User: The target is HicB: MVERLFLLRQWGTVIVPYSYFKEMDMKVTVIMEKASDGYYSCFVEEDLPGFGLAGYGDTAESAKEDMMKAYEEIKEMQAEEGKEVPELEFSYKYDMQSFFNYFSFLNVTKVAELAGINASLMRQYTSGVTTAGQKQYDKIRVAVERISKELSAATF

The starting minibinder is: MKRPPPLPPDARASGVASALRLQREANPGVPVEDLLAPEGMSPEQRKYWKNHAYTNRLRALHRARQ

The two are predicted to dock like this:
Amino acid sequence: MVERLFLLRQWGTVIVPYSYFKEMDMKVTVIMEKASDGYYSCFVEEDLPGFGLAGYGDTAESAKEDMMKAYEEIKEMQAEEGKEVPELEFSYKYDMQSFFNYFSFLNVTKVAELAGINASLMRQYTSGVTTAGQKQYDKIRVAVERISKELSAATF
Amino acid sequence: MKRPPPLPPDARASGVASALRLQREANPGVPVEDLLAPEGMSPEQRKYWKNHAYTNRLRALHRARQ
Repeated sequence: MVERLFLLRQWGTVIVPYSYFKEMDMKVTVIMEKASDGYYSCFVEEDLPGFGLAGYGDTAESAKEDMMKAYEEIKEMQAEEGKEVPELEFSYKYDMQSFFNYFSFLNVTKVAELAGINASLMRQYTSGVTTAGQKQYDKIRVAVERISKELSAATF
Repeated sequence: MKRPPPLPPDARASGVASALRLQREANPGVPVEDLLAPEGMSPEQRKYWKNHAYTNRLRALHRARQ
């Protein structure tokens, strides 16, 4: 869907603000997880044209930063070769371990209480001793949505 | 250089990328295109390996030019 006309393409060397035309970015899902080797990892789930995006780090945040750095480096190298790299719009899907590592300001026990998940079982999920099923992820999603709504409505 | 153990048949891209990272770390100085891959990968897993290996090569070249 075209929102605005790009004047750069029509007017040769004349430079105009990019805001006159924007093409739709390719929407991709980044899977964020703690790997079995103890590193946090993320990767783009969708097929990308001729390359893959992944990042690794000691934290979920640094893994994400590593992937974003890889993306910028690939864009620079591919641009020098005249190859197009799609503009990407990222959304993130977390496992339990990466979620609470990334959102480290959240109290795991309190979120578990809000979600209706036994606190001891929640600790097993965040330590990796036990793998949560979809029902437990759904409970976390609902609890997080409630937290987000309450925080957004709060004032100082 | 040791060949990595076989991946699970349903390993996702992160599993393939992690195997590549571990192989690279165990074999410093070996170009990524020369690293031994796990035996028995599916066509999809081979695609992931190749795409991640290519990505790692581009990153290495980029860093060398800085």

Where do they meet?

Expert: All structures and binding outcomes here are computed, and none has been measured. The binder's first helix lies against target strands carrying E33, F43 and Y56. Its second crosses the target's F51–G52 loop and follows an acidic helix, where binder R59 pairs with target D66 and E73. The starting design is the baseline until a candidate outranks it.

User: Does H62R improve binding?

Expert: No, it is a predicted regression. Binder H62, in the second helix, rests against target E73, E76 and M77 and hydrogen-bonds to E76. Arginine might seem suited to those acids, but the candidate cannot be placed reliably, so the cause is unclear.

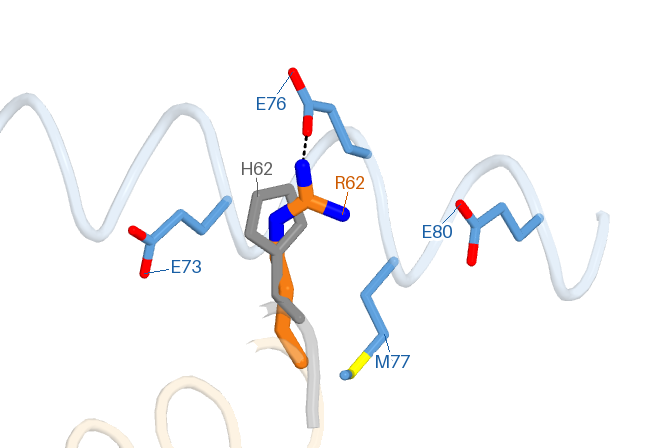
H62R near target E73, E76, M77 and E80, with the old side chain gray, the new one orange and target residues blue. These views use one predicted model apiece and draw its polar contacts as dashes; only those that persist from model to model count as bonds in the text.

User: Should H62L go into affinity maturation?

Expert: No, it is expected to undermine binding severely. Leucine cannot make histidine's hydrogen bond to target E76, which may contribute, though there is no dependable pose to inspect.

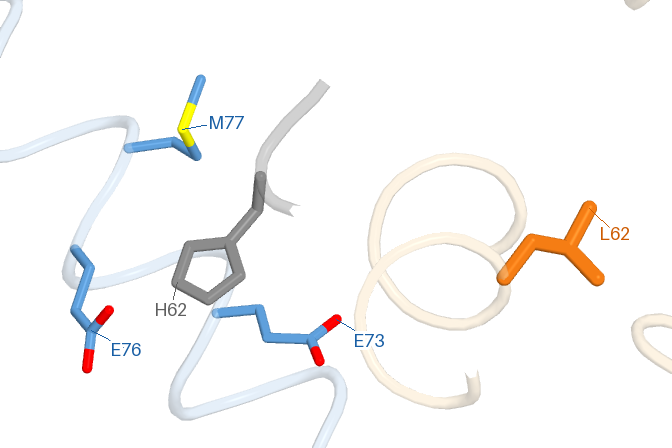
H62L laid onto the baseline pose, beside target E73, E76 and M77.

User: Does Y54E make a better or a worse binder?

Expert: A better one by prediction, and it becomes the baseline. In the second helix, tyrosine lies against target F51, while glutamate finds no lasting partner. Binder T55 also stops packing against target G52, so the contacts do not explain the gain.

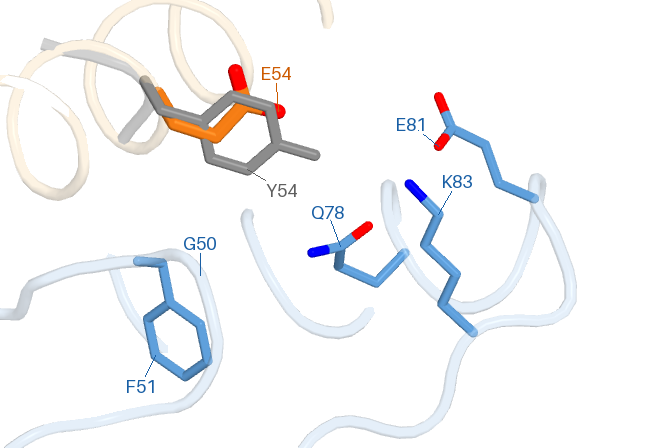
Y54E near target G50, F51 and E81.

User: True or false: E54R would outperform the baseline.

Expert: False, it is predicted to fall far behind. Unlike glutamate, arginine forms a salt bridge with target D47 and touches G50 and F51. These added contacts do not account for the drop, and binder E54 stays.

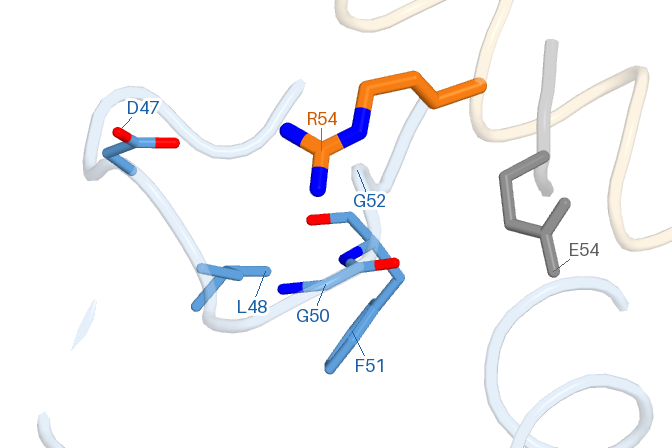
E54R near target D47, G50 and F51.

User: Is S14R/S18R/L58F an improvement?

Expert: No, the computed regression is large. In the baseline, first-helix S14 and S18 graze target E33 and Y56 respectively, and second-helix L58 nestles against target I74 and M77. Larger side chains could crowd the interface, but the new pose is uncertain and no single substitution can be blamed.

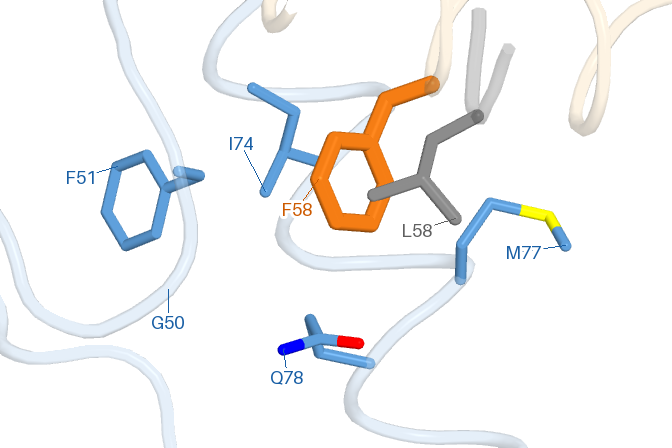
L58F near target F51, I74 and M77.

User: Should D10E/S14R/W49F be carried forward?

Expert: No, predicted binding is much weaker. Binder D10, in a loop, and W49, in the second helix, have no stable target contacts, and the candidate has no trustworthy pose. S14R, next to target E33, is shared with the previous candidate, making it a suspect without isolating it.

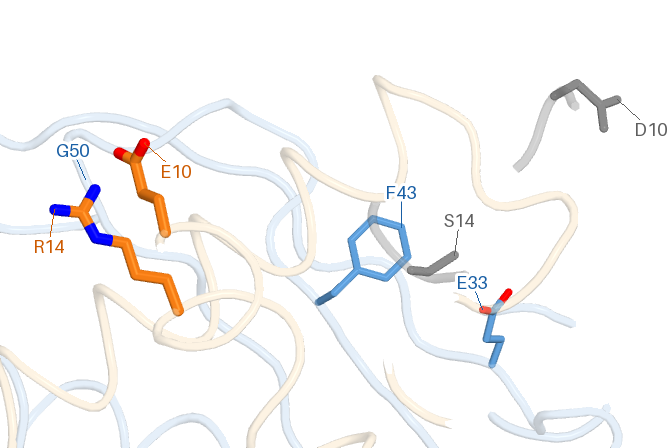
S14R and D10E laid onto the baseline pose, with target E33, F43 and G50.

User: Is A13V/R59E/H62R better or worse?

Expert: Far worse, as modelled. Binder A13 normally touches target F43, and binder R59 bridges to target D66 and E73. Glutamate would plausibly repel those acids, but the pose is unresolved, and H62R is already unfavorable alone.

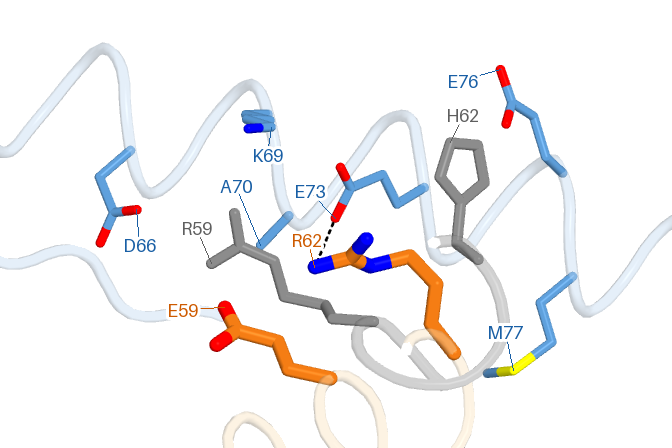
H62R and R59E near target D66, E73, E76 and M77.

User: True or false: N51V would beat the baseline.

Expert: True, by a wide predicted margin, and it becomes the baseline. In the second helix, asparagine only brushes target G52, whereas valine packs against both F43 and G52. A compact nonpolar side chain probably suits this patch because it covers the aromatic ring without burying a polar amide. Binder H52 also gains a hydrogen bond to target Y56, while binder R21 loses its packing there.

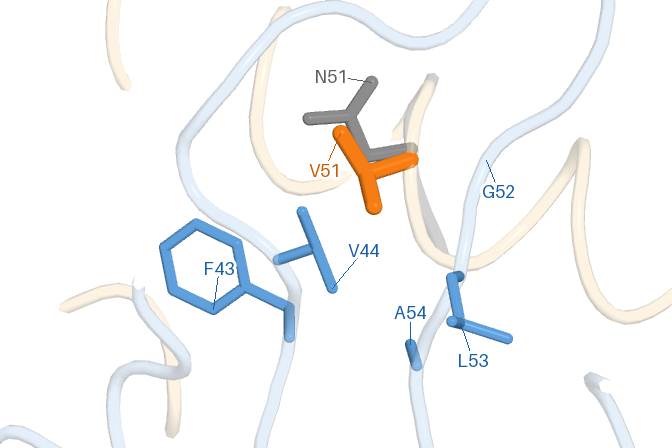
N51V near target F43, G52 and L53, with the old binder laid onto the new pose.

User: Does A13P/G15E/Y48V improve binding?

Expert: Yes, it is a predicted improvement, and all three substitutions join the baseline. In the first helix, proline keeps alanine's contact with target F43 and adds E33. Where glycine had no steady partner, glutamate lies against target A35 and S36, hydrogen-bonding to the serine's side chain and backbone. Second-helix V48 touches target F43 as tyrosine did.

Elsewhere, binder R21, V51 and L58 pick up packing against target Y56, L53 and M77 respectively, while binder R65 loses its salt bridge to target E80. The new hydrogen bonds may help, but the credit belongs to the set.

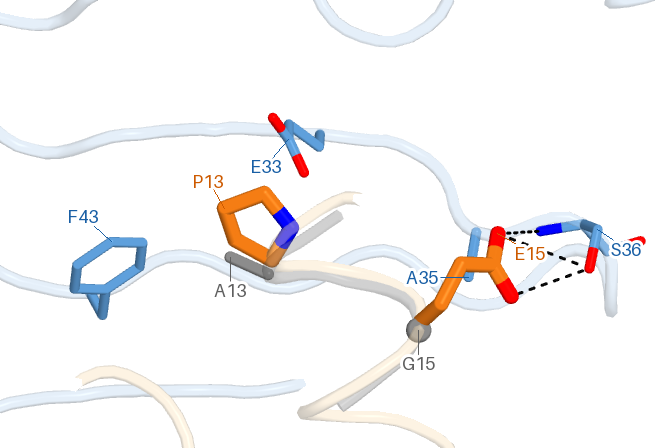
A13P and G15E near target E33, A35, S36 and F43.

User: Should V51I go into affinity maturation?

Expert: It is optional, since computed binding is about the same, and the baseline keeps valine. Isoleucine retains target F43 and G52 but loses L53, so the extra carbon brings no apparent benefit.

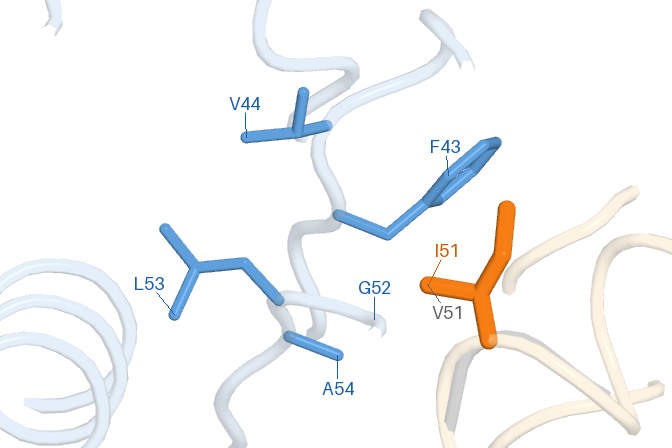
V51I near target F43, G52 and L53.

User: Does H52Y make the binder better or worse?

Expert: Neither, it is predicted to be comparable, so histidine stays. Both rings reach from the second helix to target A54 and Y56. Tyrosine trades the hydrogen bond to target Y56 for bonds to S41 and the C42 backbone, and adds packing against S41 and F43. Binder V51 loses target L53, so gains and losses may cancel.

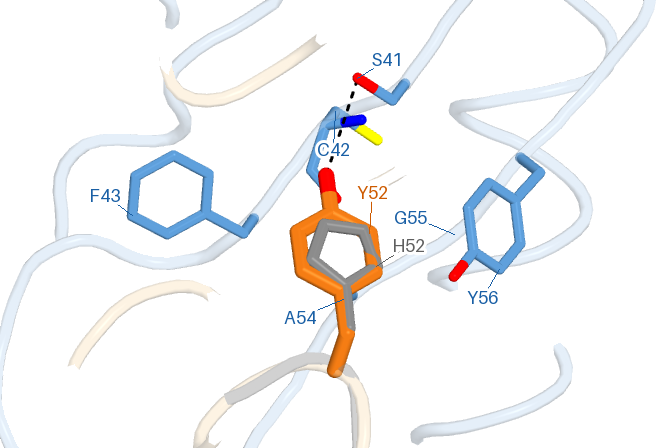
H52Y near target S41, C42, F43 and Y56.

User: True or false: N56E/L61E/R65A would outperform the baseline.

Expert: False, the predictions roughly tie, and the baseline stands. Along the second helix, previously unengaged position 56 brings a negative charge near target D66, position 61 loosens its contact with target M77, and alanine gives up arginine's contacts with target M77 and E81. Binder A17 gains a backbone hydrogen bond to target Y56. These positions seem tolerant, though effects could offset each other.

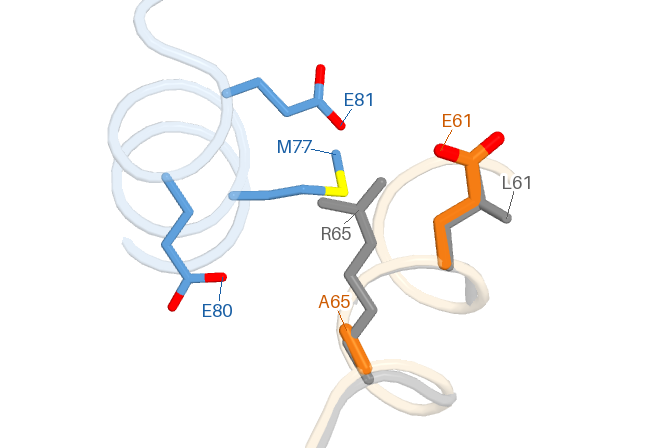
R65A and L61E near target M77, E80 and E81.

User: Is P13R/H52L/R59W an improvement?

Expert: No, it is a large predicted regression. Arginine at 13 still reaches target E33 and F43, but leucine at 52 loses target Y56. Tryptophan at 59 leans on target K69 and E73 and hydrogen-bonds to E73, forfeiting the salt bridges to D66 and E73. Losing that charge pairing is a plausible cause, though it is not isolated.

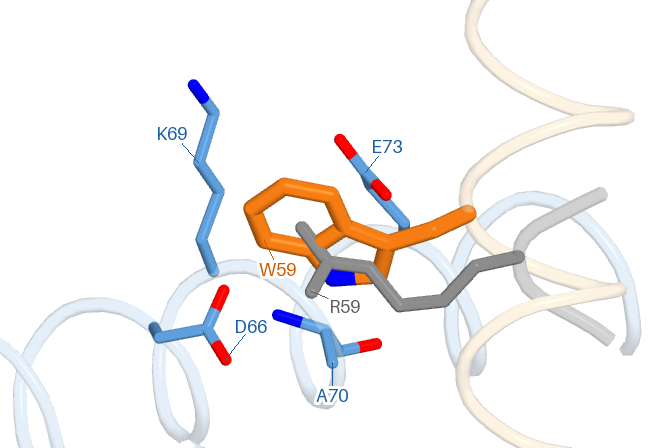
R59W near target D66, K69, A70 and E73.

User: Should E15L/V51W/H52M be carried forward?

Expert: No, it is expected to weaken binding greatly. Leucine drops the hydrogen bonds to target S36, and methionine drops the one to target Y56. Tryptophan abandons valine's contacts with target F43 and L53 and lies against F51 and G52, perhaps because it is too bulky. Any of these could contribute.

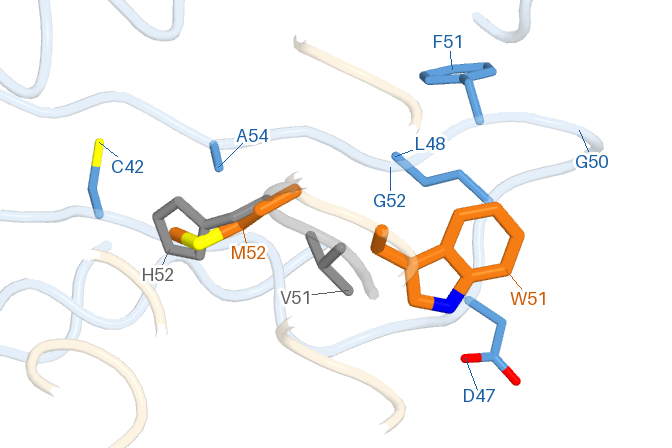
V51W and H52M near target F51, G52 and A54.

User: Is R65S better or worse?

Expert: Neither, modelled binding is similar and the baseline is unchanged. Near the binder's C-terminus, serine sheds arginine's packing against target M77 and its salt bridge to E81, suggesting that these contacts are dispensable.

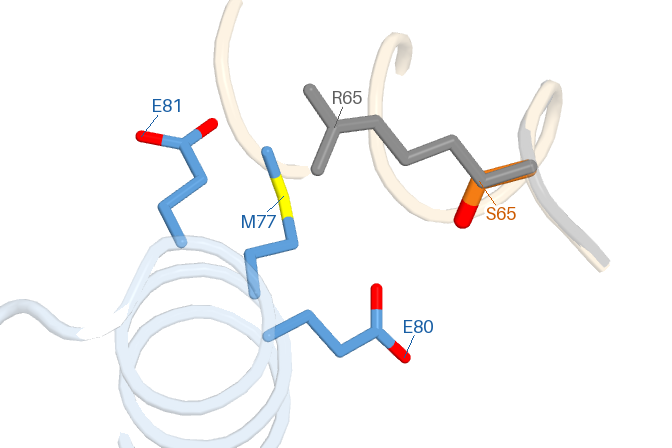
R65S near target M77, E80 and E81.

User: True or false: E15G/E54Y/H62K would beat the baseline.

Expert: False, it is predicted to underperform. Glycine loses target A35 and S36, and tyrosine loses a hydrogen bond that binder E54 now makes to the target's G52 backbone. Lysine forms salt bridges with target E76 and E80 in place of histidine's hydrogen bond, but its effect cannot be separated from those losses.

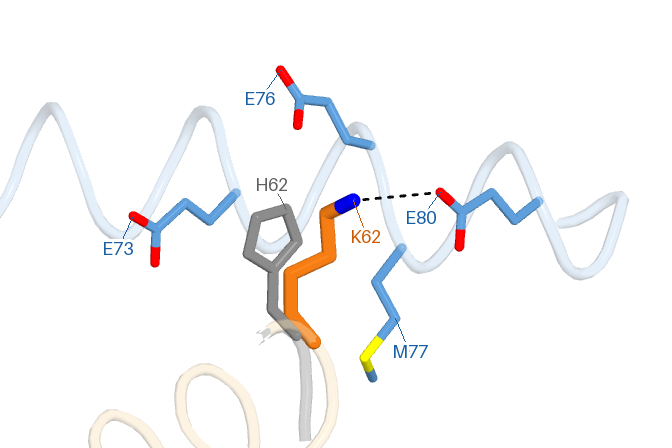
H62K near target E73, E76, M77 and E80.

User: Does R24E improve binding?

Expert: No, predicted binding is neither better nor worse, so arginine stays. It only skims target Y56 from the first helix, and glutamate makes no lasting contact, so there is probably little to lose.

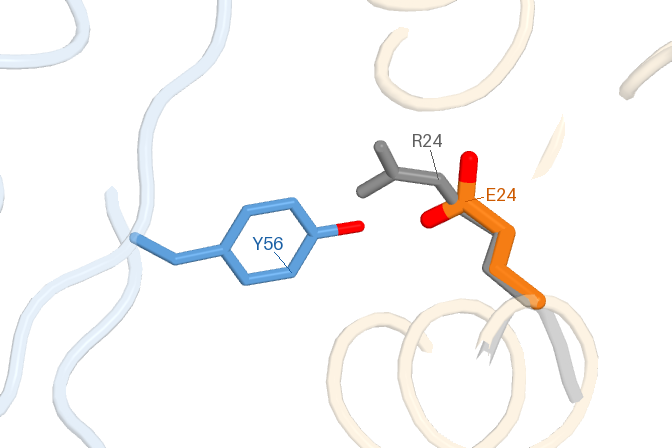
R24E near target Y56.

User: Should E15W go into affinity maturation?

Expert: No, it lowers predicted binding. Tryptophan still covers target A35 and S36 but lacks glutamate's hydrogen bonds to S36. This single substitution suggests that packing alone cannot replace those polar contacts.

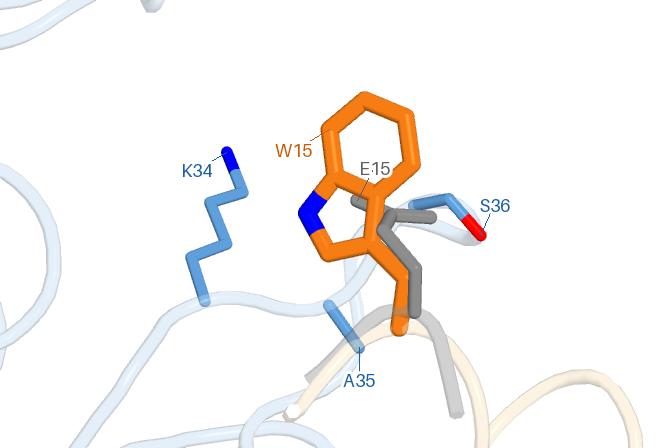
E15W near target K34, A35 and S36.

User: Which design ranks highest overall?

Expert: The one carrying A13P/G15E/Y48V/N51V/Y54E, which has a confidently modelled interface and is predicted to bind far better than the start.

Its sequence is: MKRPPPLPPDARPSEVASALRLQREANPGVPVEDLLAPEGMSPEQRKVWKVHAETNRLRALHRARQ

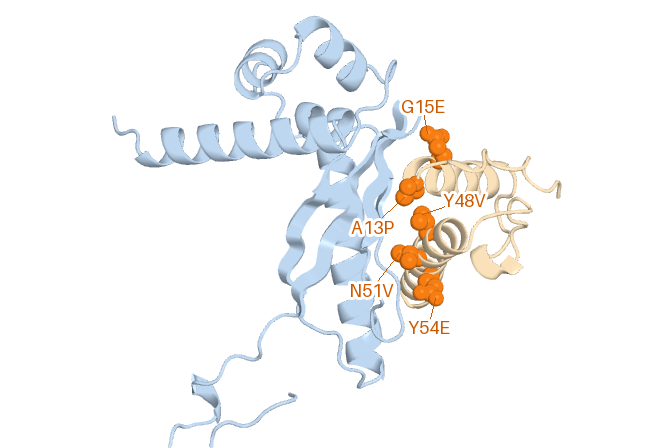
The whole final complex, with the target pale blue, the binder pale orange and side chains that differ from the start as orange spheres.

User: What does this target want from a binder?

Expert: The predictions favor a compact hydrophobic residue, valine or isoleucine, at binder position 51 against target F43, which binder P13 and V48 also touch. They favor glutamate at 15, hydrogen-bonding to target S36, and glutamate at 54, for less evident reasons. Histidine or tyrosine serves at 52, each combining a ring with hydrogen bonding.

Along the target's helix, the favored design keeps binder L58 against target I74 and M77, binder R59 paired with target D66 and E73, and binder H62 bonded to target E76. Binder positions 24 and 65 appear tolerant.

The predictions disfavor arginine at 54, arginine or leucine at 62, and tryptophan at 15. S14R, V51W and replacing R59 also warrant caution, although that evidence comes only from combined substitutions.